Designing a minibinder against a MarR family regulator

The target was a DNA-binding MarR family transcriptional regulator from Paeniglutamicibacter.

Target sequence: MEISRVAQQADPATGGVDAMSELRNAVVESRRLVQQVLPVLRASELSLEEWLILDVLAVSEGLSMNEIGTATRASNATLSRHVDALVGRSLAYREVAFDDRRKLVVFLSPRGRALFDSITHNLLTLADSTA

Starting binder: SRDRRRAVARFIRRLLRRFDDDNLRRLAKSGLFGFQAYLFLKTGRSFVLSLVRDGRRHTYRFSRDGSRYRITYTVTDAQ

The two are predicted to dock like this:
Amino acid sequence: MEISRVAQQADPATGGVDAMSELRNAVVESRRLVQQVLPVLRASELSLEEWLILDVLAVSEGLSMNEIGTATRASNATLSRHVDALVGRSLAYREVAFDDRRKLVVFLSPRGRALFDSITHNLLTLADSTA
Amino acid sequence: SRDRRRAVARFIRRLLRRFDDDNLRRLAKSGLFGFQAYLFLKTGRSFVLSLVRDGRRHTYRFSRDGSRYRITYTVTDAQ
């Protein structure tokens, strides 16, 4: 396994060959992934945005609303609505941060973890069948 | 489906053993990573995933270079 690491603060020069082709490929690949994922999410009555929130919560030990927005690149307005929906289904829950009573931290609930794991299993099953 | 999960698990184990990288270890818990890693092993099509931590975006690009795998790591300020 050959590995290289590059630390990148900002693109210093965009003399990049075929930058527009790479952008198009990234957009097309993103659309393809969404098309493959949506049927599994529909079966669980989850939107793509809700699933992405569950995914970032799954790799973290609680996140503030701002941190979730940064991780998912969601706007604050839509994020609040989606977190409310997850909380209303008991898939996530909020706690006041220990060190800041005005700060809310969102956690994946045990029920949310179970659903998330089920979705992951179904995605892997679907990927196997579409080869 | 058991063989499929084993292939992804072997890939992840080799990856984590080769790189002592806590952010990559966290990403291994992601369903999106598992799904994309499987498609990568099956088709060779490259993919990118990232993790935001401490105001930084840690990005891993997985690609195939002939008969070898290539993993590129970059760090940028999170937005």

None of these binders was made or tested, so every structure and binding effect below is a prediction.

The first round tried R4Y+Q36W+R57S. Binder R4 had formed a salt bridge with target D128, Q36 had rested against target L33, and R57 had hydrogen-bonded to the backbone of target T70. With these changes in the sequence, predicted affinity was lower. The variant had no reliable pose to inspect, though losing polar anchors while adding bulky rings was a plausible cause.

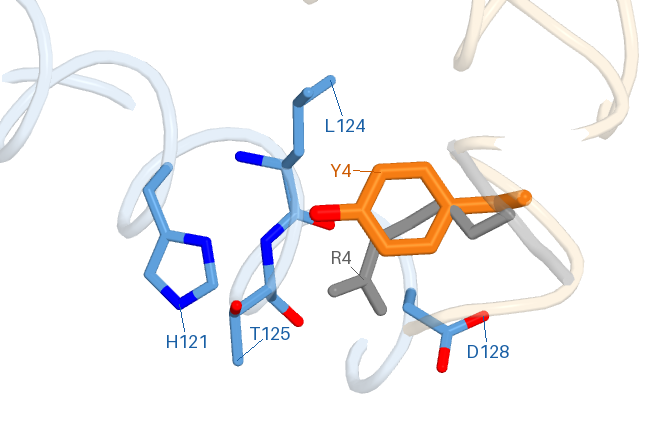
R4Y overlaid on the earlier pose near target H121, L124, T125 and D128, with the old side chain gray, the new one orange and target residues blue. Only one of the repeated predictions is pictured each time, with dashes for its possible hydrogen bonds; the text counts only contacts that most of the models share.

Round two made K29N+R45H+V75T in the starting design. K29 had grazed target A58, V59 and F116, R45 had paired with target E29, and V75 had bonded backbone to backbone with target Q8. The modelled outcome was a loss. No convincing placement emerged, but histidine, shorter and mostly uncharged, would probably replace the R45 salt bridge poorly.

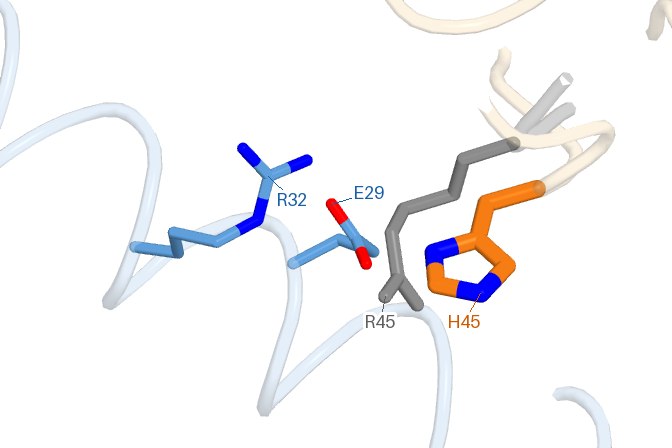
R45H beside target E29 and R32.

Next came R14E+G34Q, in the binder's first and third helices. R14 had made no lasting contact, and G34 had only brushed target L124. Predicted binding went up sharply, and both changes were kept. E14 now lay against target M1 and Q34 against target T120, while binder R5 gained contact with target H121. Glutamine probably filled space that glycine had left empty, although the two changes could not be credited separately.

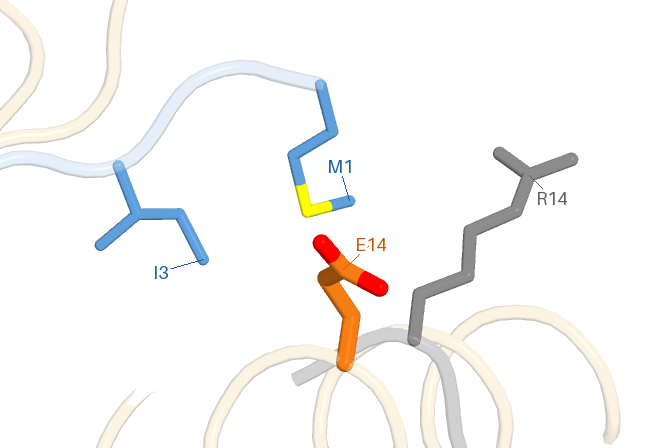
R14E with target M1 and I3.

Round four tried R26A+Y38R+R45S+R57V. R26 had skimmed target V59 and S60, and Y38 had covered target L124, A127 and D128, hydrogen-bonding to the last. R45 had sat near the like-charged target R32, and R57 had held the target T70 backbone. The variant fell far short of the best design so far in the predictions. R38 formed a salt bridge with target D128 and S45 bonded to target E29, but binder R4 lost its own bridge to D128, binder R5 left target H121 and L124, and V57 hardly reached T70. The new arginine may simply have displaced existing interactions.

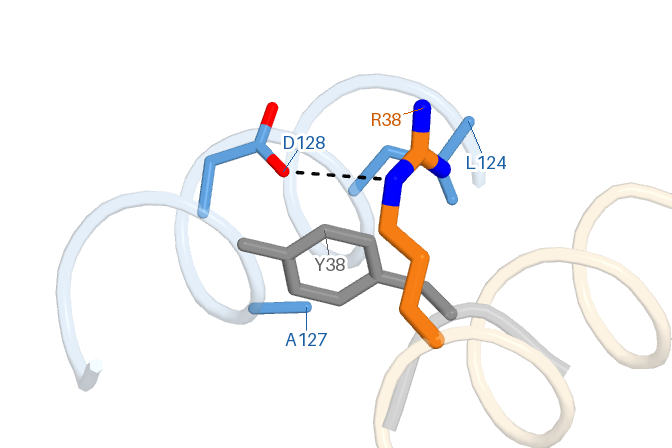
Y38R with target L124, A127 and D128.

In L32I+R57Q, the leucine had lain against target W51, its backbone bonded to target D55, and the arginine had again been the partner of target T70. Engagement was predicted to be badly impaired. I32 kept those contacts and also leaned on D55, but Q57 lost the bond to T70, and binder Y38 came off target L124. Glutamine may have been too short, or branched isoleucine may have shifted the helix.

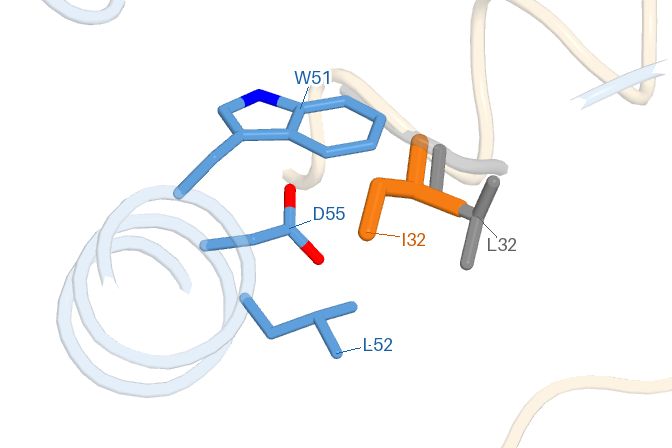
L32I with target W51, L52 and D55.

Round six paired that same leucine, the partner of target W51 and D55, with a strand position in L32Y+Y69D. Y69 had covered target M1 and I3 and paired its backbone with target E2 and S4. Computed engagement faded severely, and no dependable pose remained. Aspartate is a poor strand former and would put charge against greasy residues, while tyrosine may have been too large beside W51.

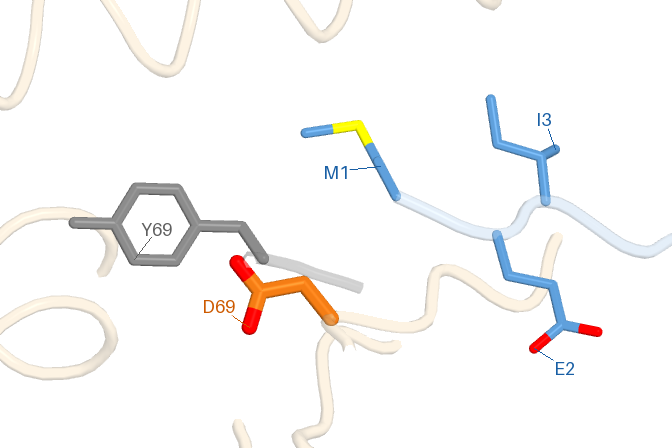
Y69D with target M1, E2 and I3.

R18E+F19N+Y69L+Q79N followed. R18 had touched target I3, F19 target I3 and R5, and Y69 the target's first few residues, while Q79 had just reached target T70. Predicted affinity was higher, and all four changes were carried forward. N19 hydrogen-bonded to the backbone of target S4 and V6, E18 stayed on I3, L69 still covered M1 and I3, and N79 made no stable contact. Asparagine's amide suits exposed backbone, which may have outweighed several lost contacts, including the salt bridge from binder D21 to target R5.

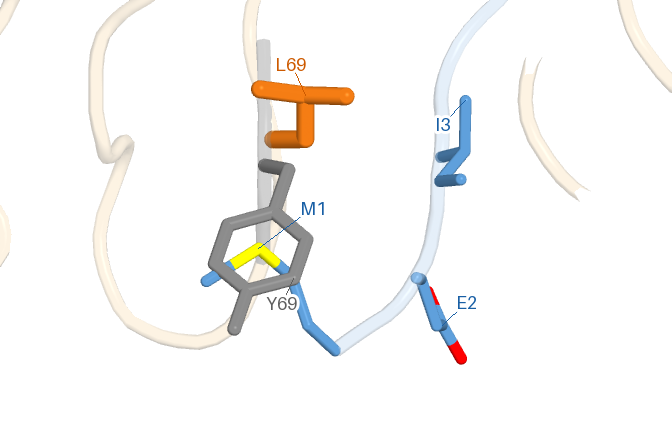
Y69L with target M1, E2 and I3.

Round eight tried D21I+L32K+I71L. D21 by now had no regular partner, L32 still sat on target W51 and D55, and I71 lay against target V6. The computed outcome was a large loss, with no trustworthy pose. Lysine might have seemed a natural partner for D55, but position 32 had bound that residue through its backbone, and its side chain probably needed to stay nonpolar.

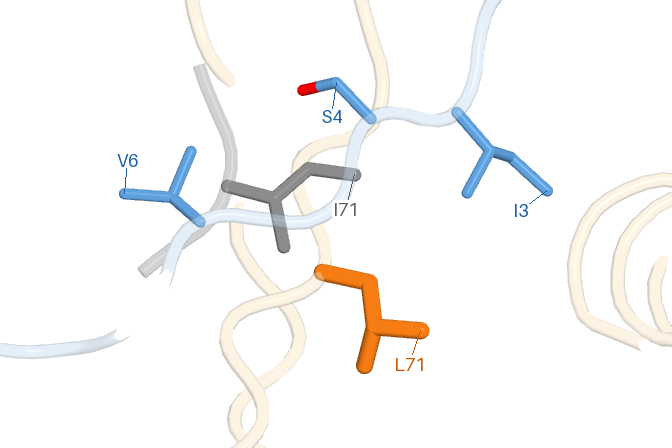
I71L with target I3, S4 and V6.

Round nine combined S30H+L32H+L39M+R45N. S30 and the L32 backbone had both bonded to target D55, L39 had lightly touched target L33, Q36 and A127, and R45 had bridged to target E29. Predicted binding went down steeply. The variant could not be placed with confidence, but two histidine rings could well have crowded the snug site around D55.

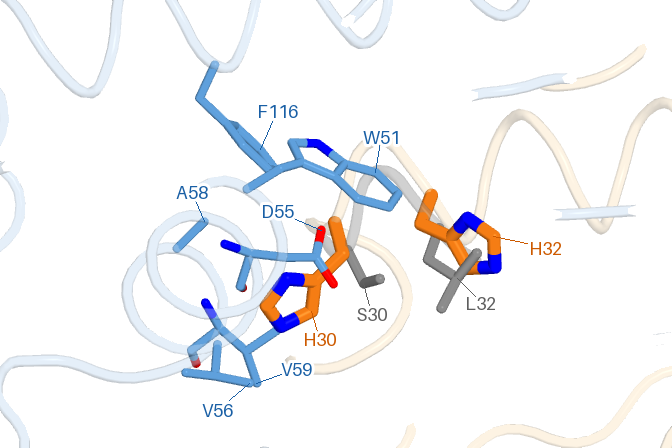
L32H and S30H overlaid on the earlier pose near target W51, D55, V59 and F116.

Then came R5L+Q36I+L69V. Binder R5 had hydrogen-bonded to target H121 and lain along L124, binder Q36 had touched target L33, and L69 had covered target M1 and I3. The modelled binder did far worse than the best design so far. I36 and V69 kept similar contacts, and binder F11 and L41 reached target M1. However, L5 held only L124, and binder F35 slipped off target L33. Leucine cannot supply arginine's hydrogen bond, which may explain part of the cost.

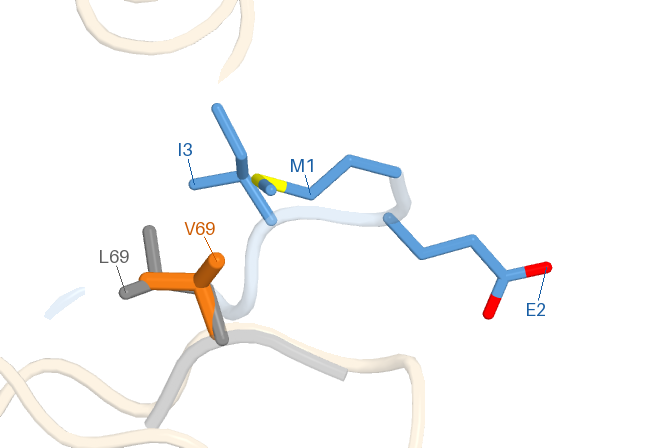
L69V with target M1, E2 and I3.

Round eleven tried K29R+Y73W. K29 had glanced off target A58 and F116, while Y73 had rested on target V6 and Q8 and paired its backbone with target A7 and Q9. Engagement was expected to be impaired. R29 remained peripheral, W73 kept only Q8, and binder R68 lost its salt bridge to target E2. The larger ring probably disturbed the strand pairing, and a new bridge from binder K42 to target D128 did not compensate.

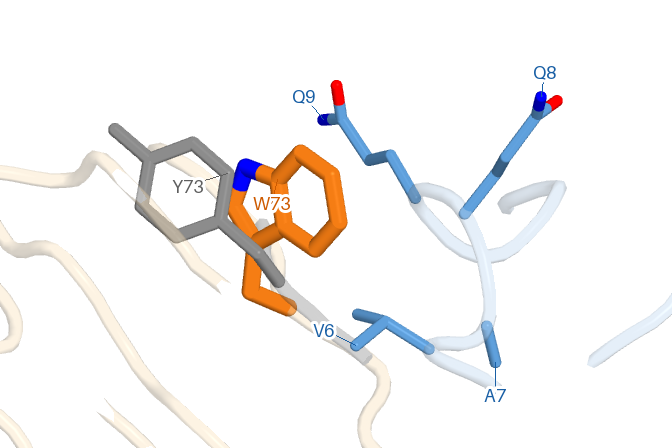
Y73W with target V6, A7, Q8 and Q9.

Round twelve made F35D+R57L+L69K. F35 had nestled among target L33, Q36, V37, L123 and A127, R57 had bonded to target T70, and L69 had covered target M1 and I3. Predicted engagement weakened greatly, leaving no credible pose. Burying aspartate in a largely hydrophobic pocket was the likeliest problem, though the other changes also removed useful chemistry.

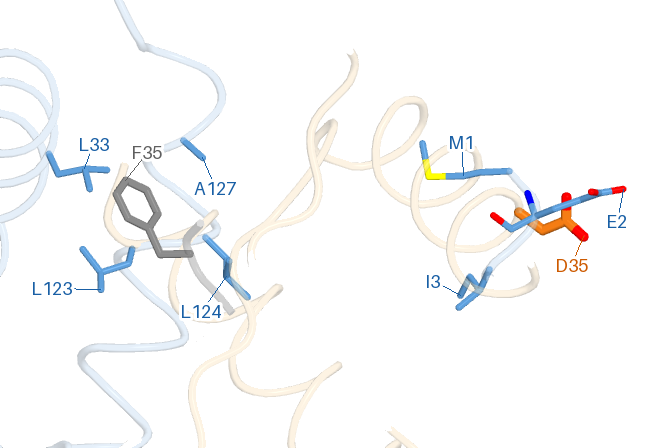
F35D overlaid on the earlier pose, with target L33, L123 and A127 among the residues drawn.

In S30R+I71Y+Y73N, the serine had bonded to target D55, the isoleucine had touched target V6, and the tyrosine had run along target V6 to Q9. Computed affinity was much lower. R30 made a salt bridge with D55 and Y71 paired with the target S4 and V6 backbone, but N73 kept none of the tyrosine's contacts, bonding instead to target R5. Binder R5 also lost its packing on target H121. A rearranged strand may have cost more than the new bonds returned.

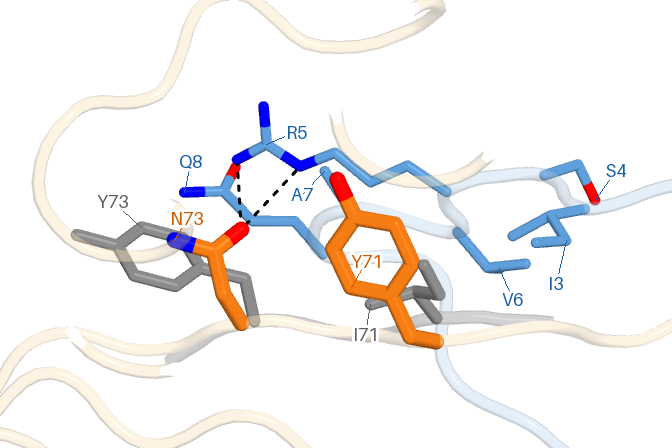
I71Y and Y73N along target I3 to Q8.

Round fourteen tried D3E+Y38A+R68S. D3 had no steady partner, Y38 had covered target L124 and A127 and bonded to D128, and R68 had formed a salt bridge with target E2. The predicted outcome was an improvement, and the three changes were retained. E3 stayed free, S68 still touched E2, and A38 made only slight contact. Meanwhile binder L39 settled on target A127, and K42 gained bonds to the backbone of target D128 and T130. Removing the ring may have let the helix sit closer, although Y38A was never tried alone.

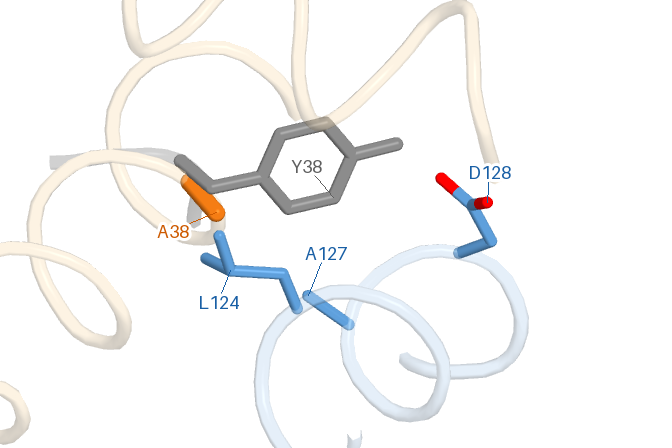
Y38A with target L124, A127 and D128.

L15V+I71L came next. L15 had only grazed target I3, and I71 had rested on target V6. Predicted binding stayed about level, so neither change was adopted. V15 met I3 more fully, and L71 touched target R5 and paired with the target S4 and V6 backbone. This tolerance suggested that I71L had not been the main trouble in round eight.

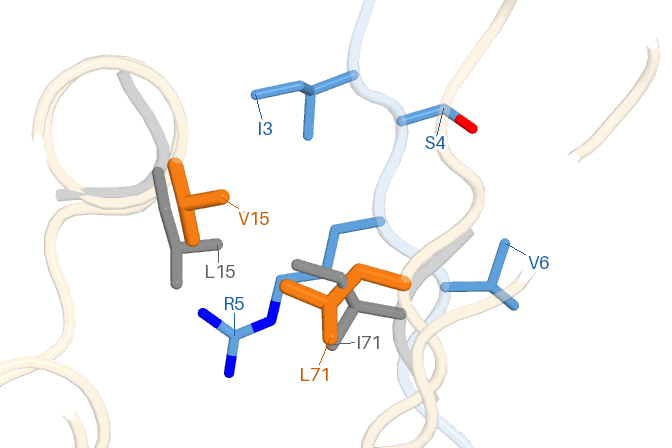
I71L and L15V with target I3, S4, R5 and V6.

Round sixteen combined K29I+L39M+K42R+Y73E. K29 had lightly touched target A58 and F116, and Y73 target V6 to Q9. L39 had sat on target A127, and K42 had bonded to the backbone of target A127, D128 and T130. The variant underperformed the best design so far in the modelling. I29 gained packing on target A58 and V59, M39 reached T130, and E73 stayed marginal, but R42 kept only the T130 bond. Lysine's compact ammonium group probably fitted the carbonyls at the end of the target helix better.

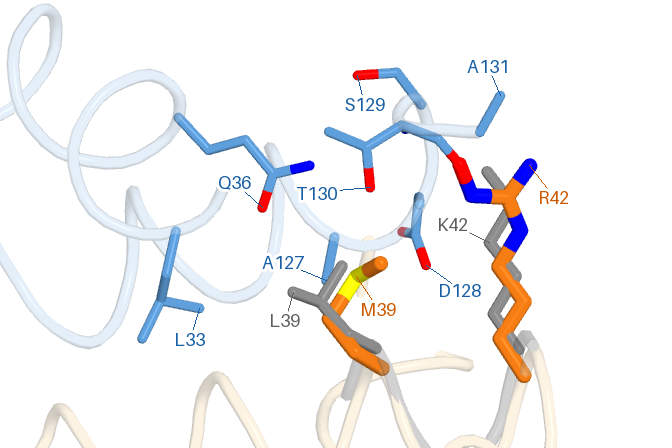
K42R and L39M with target L33, Q36 and A127 to A131.

Round seventeen tried L15V+S67D. L15 had been at the edge of target I3, and S67 had made no persistent contact. Engagement was predicted to be roughly preserved, and the changes were not kept. V15 again pressed on I3 and D67 paired with the target E2 backbone, but these extra contacts brought no evident benefit.

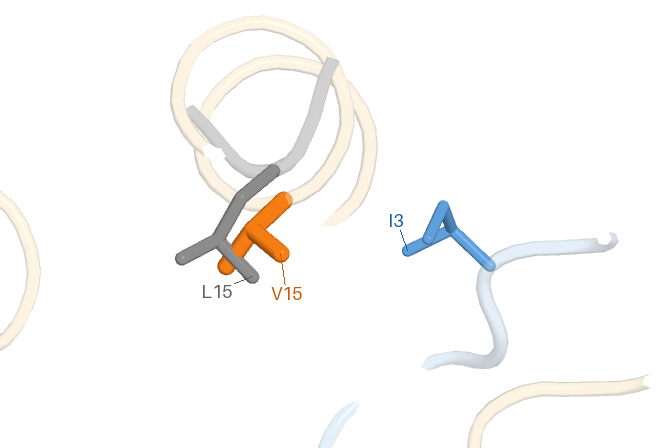
L15V beside target I3.

The best design overall was the one from round fourteen, carrying D3E+R14E+R18E+F19N+G34Q+Y38A+R68S+Y69L+Q79N. It was predicted to bind far better than the start, with a confidently modelled interface.

Final binder: SRERRRAVARFIRELLRENDDDNLRRLAKSGLFQFQAALFLKTGRSFVLSLVRDGRRHTYRFSRDGSSLRITYTVTDAN

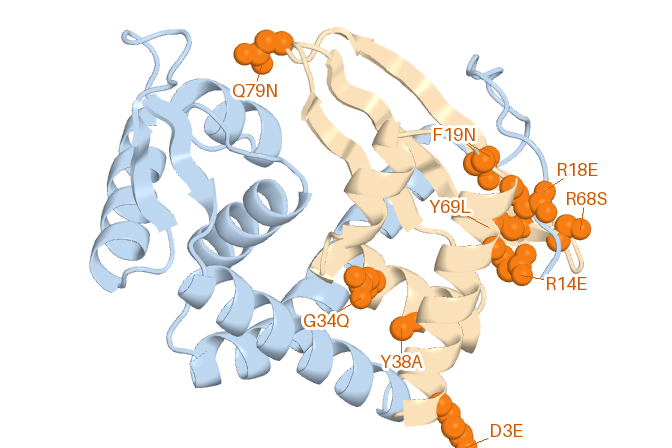
The whole final complex, with the target pale blue, the binder pale orange and side chains that differ from the start as orange spheres.

Because changes always came in groups, the lessons for single positions are inferences. The predictions favored a binder whose third helix carried the interface, with aromatic F35 in the pocket around target L33, V37 and L123, leucine at 32 against target W51, and small S30 joining the backbone of 31 and 32 to bind target D55. Further along, they favored Q34 on target T120, alanine at 38, L39 on target A127 and lysine at 42 for the target's terminal carbonyls. Arginines at 4, 5 and 57 supplied polar anchors to target D128, H121 and T70, and V52 rested on target T70 and A71. The target's N-terminal tail was best met by a strand with nonpolar residues at 69 and 71, leucine preferred at 69.

The predictions argued against charge at 35 or 69, bulk at 30, and replacing K29, L32, R45, R57 or Y73, since every variant that did so fared worse. They also gave little reason to chase new salt bridges at the expense of contacts already in place.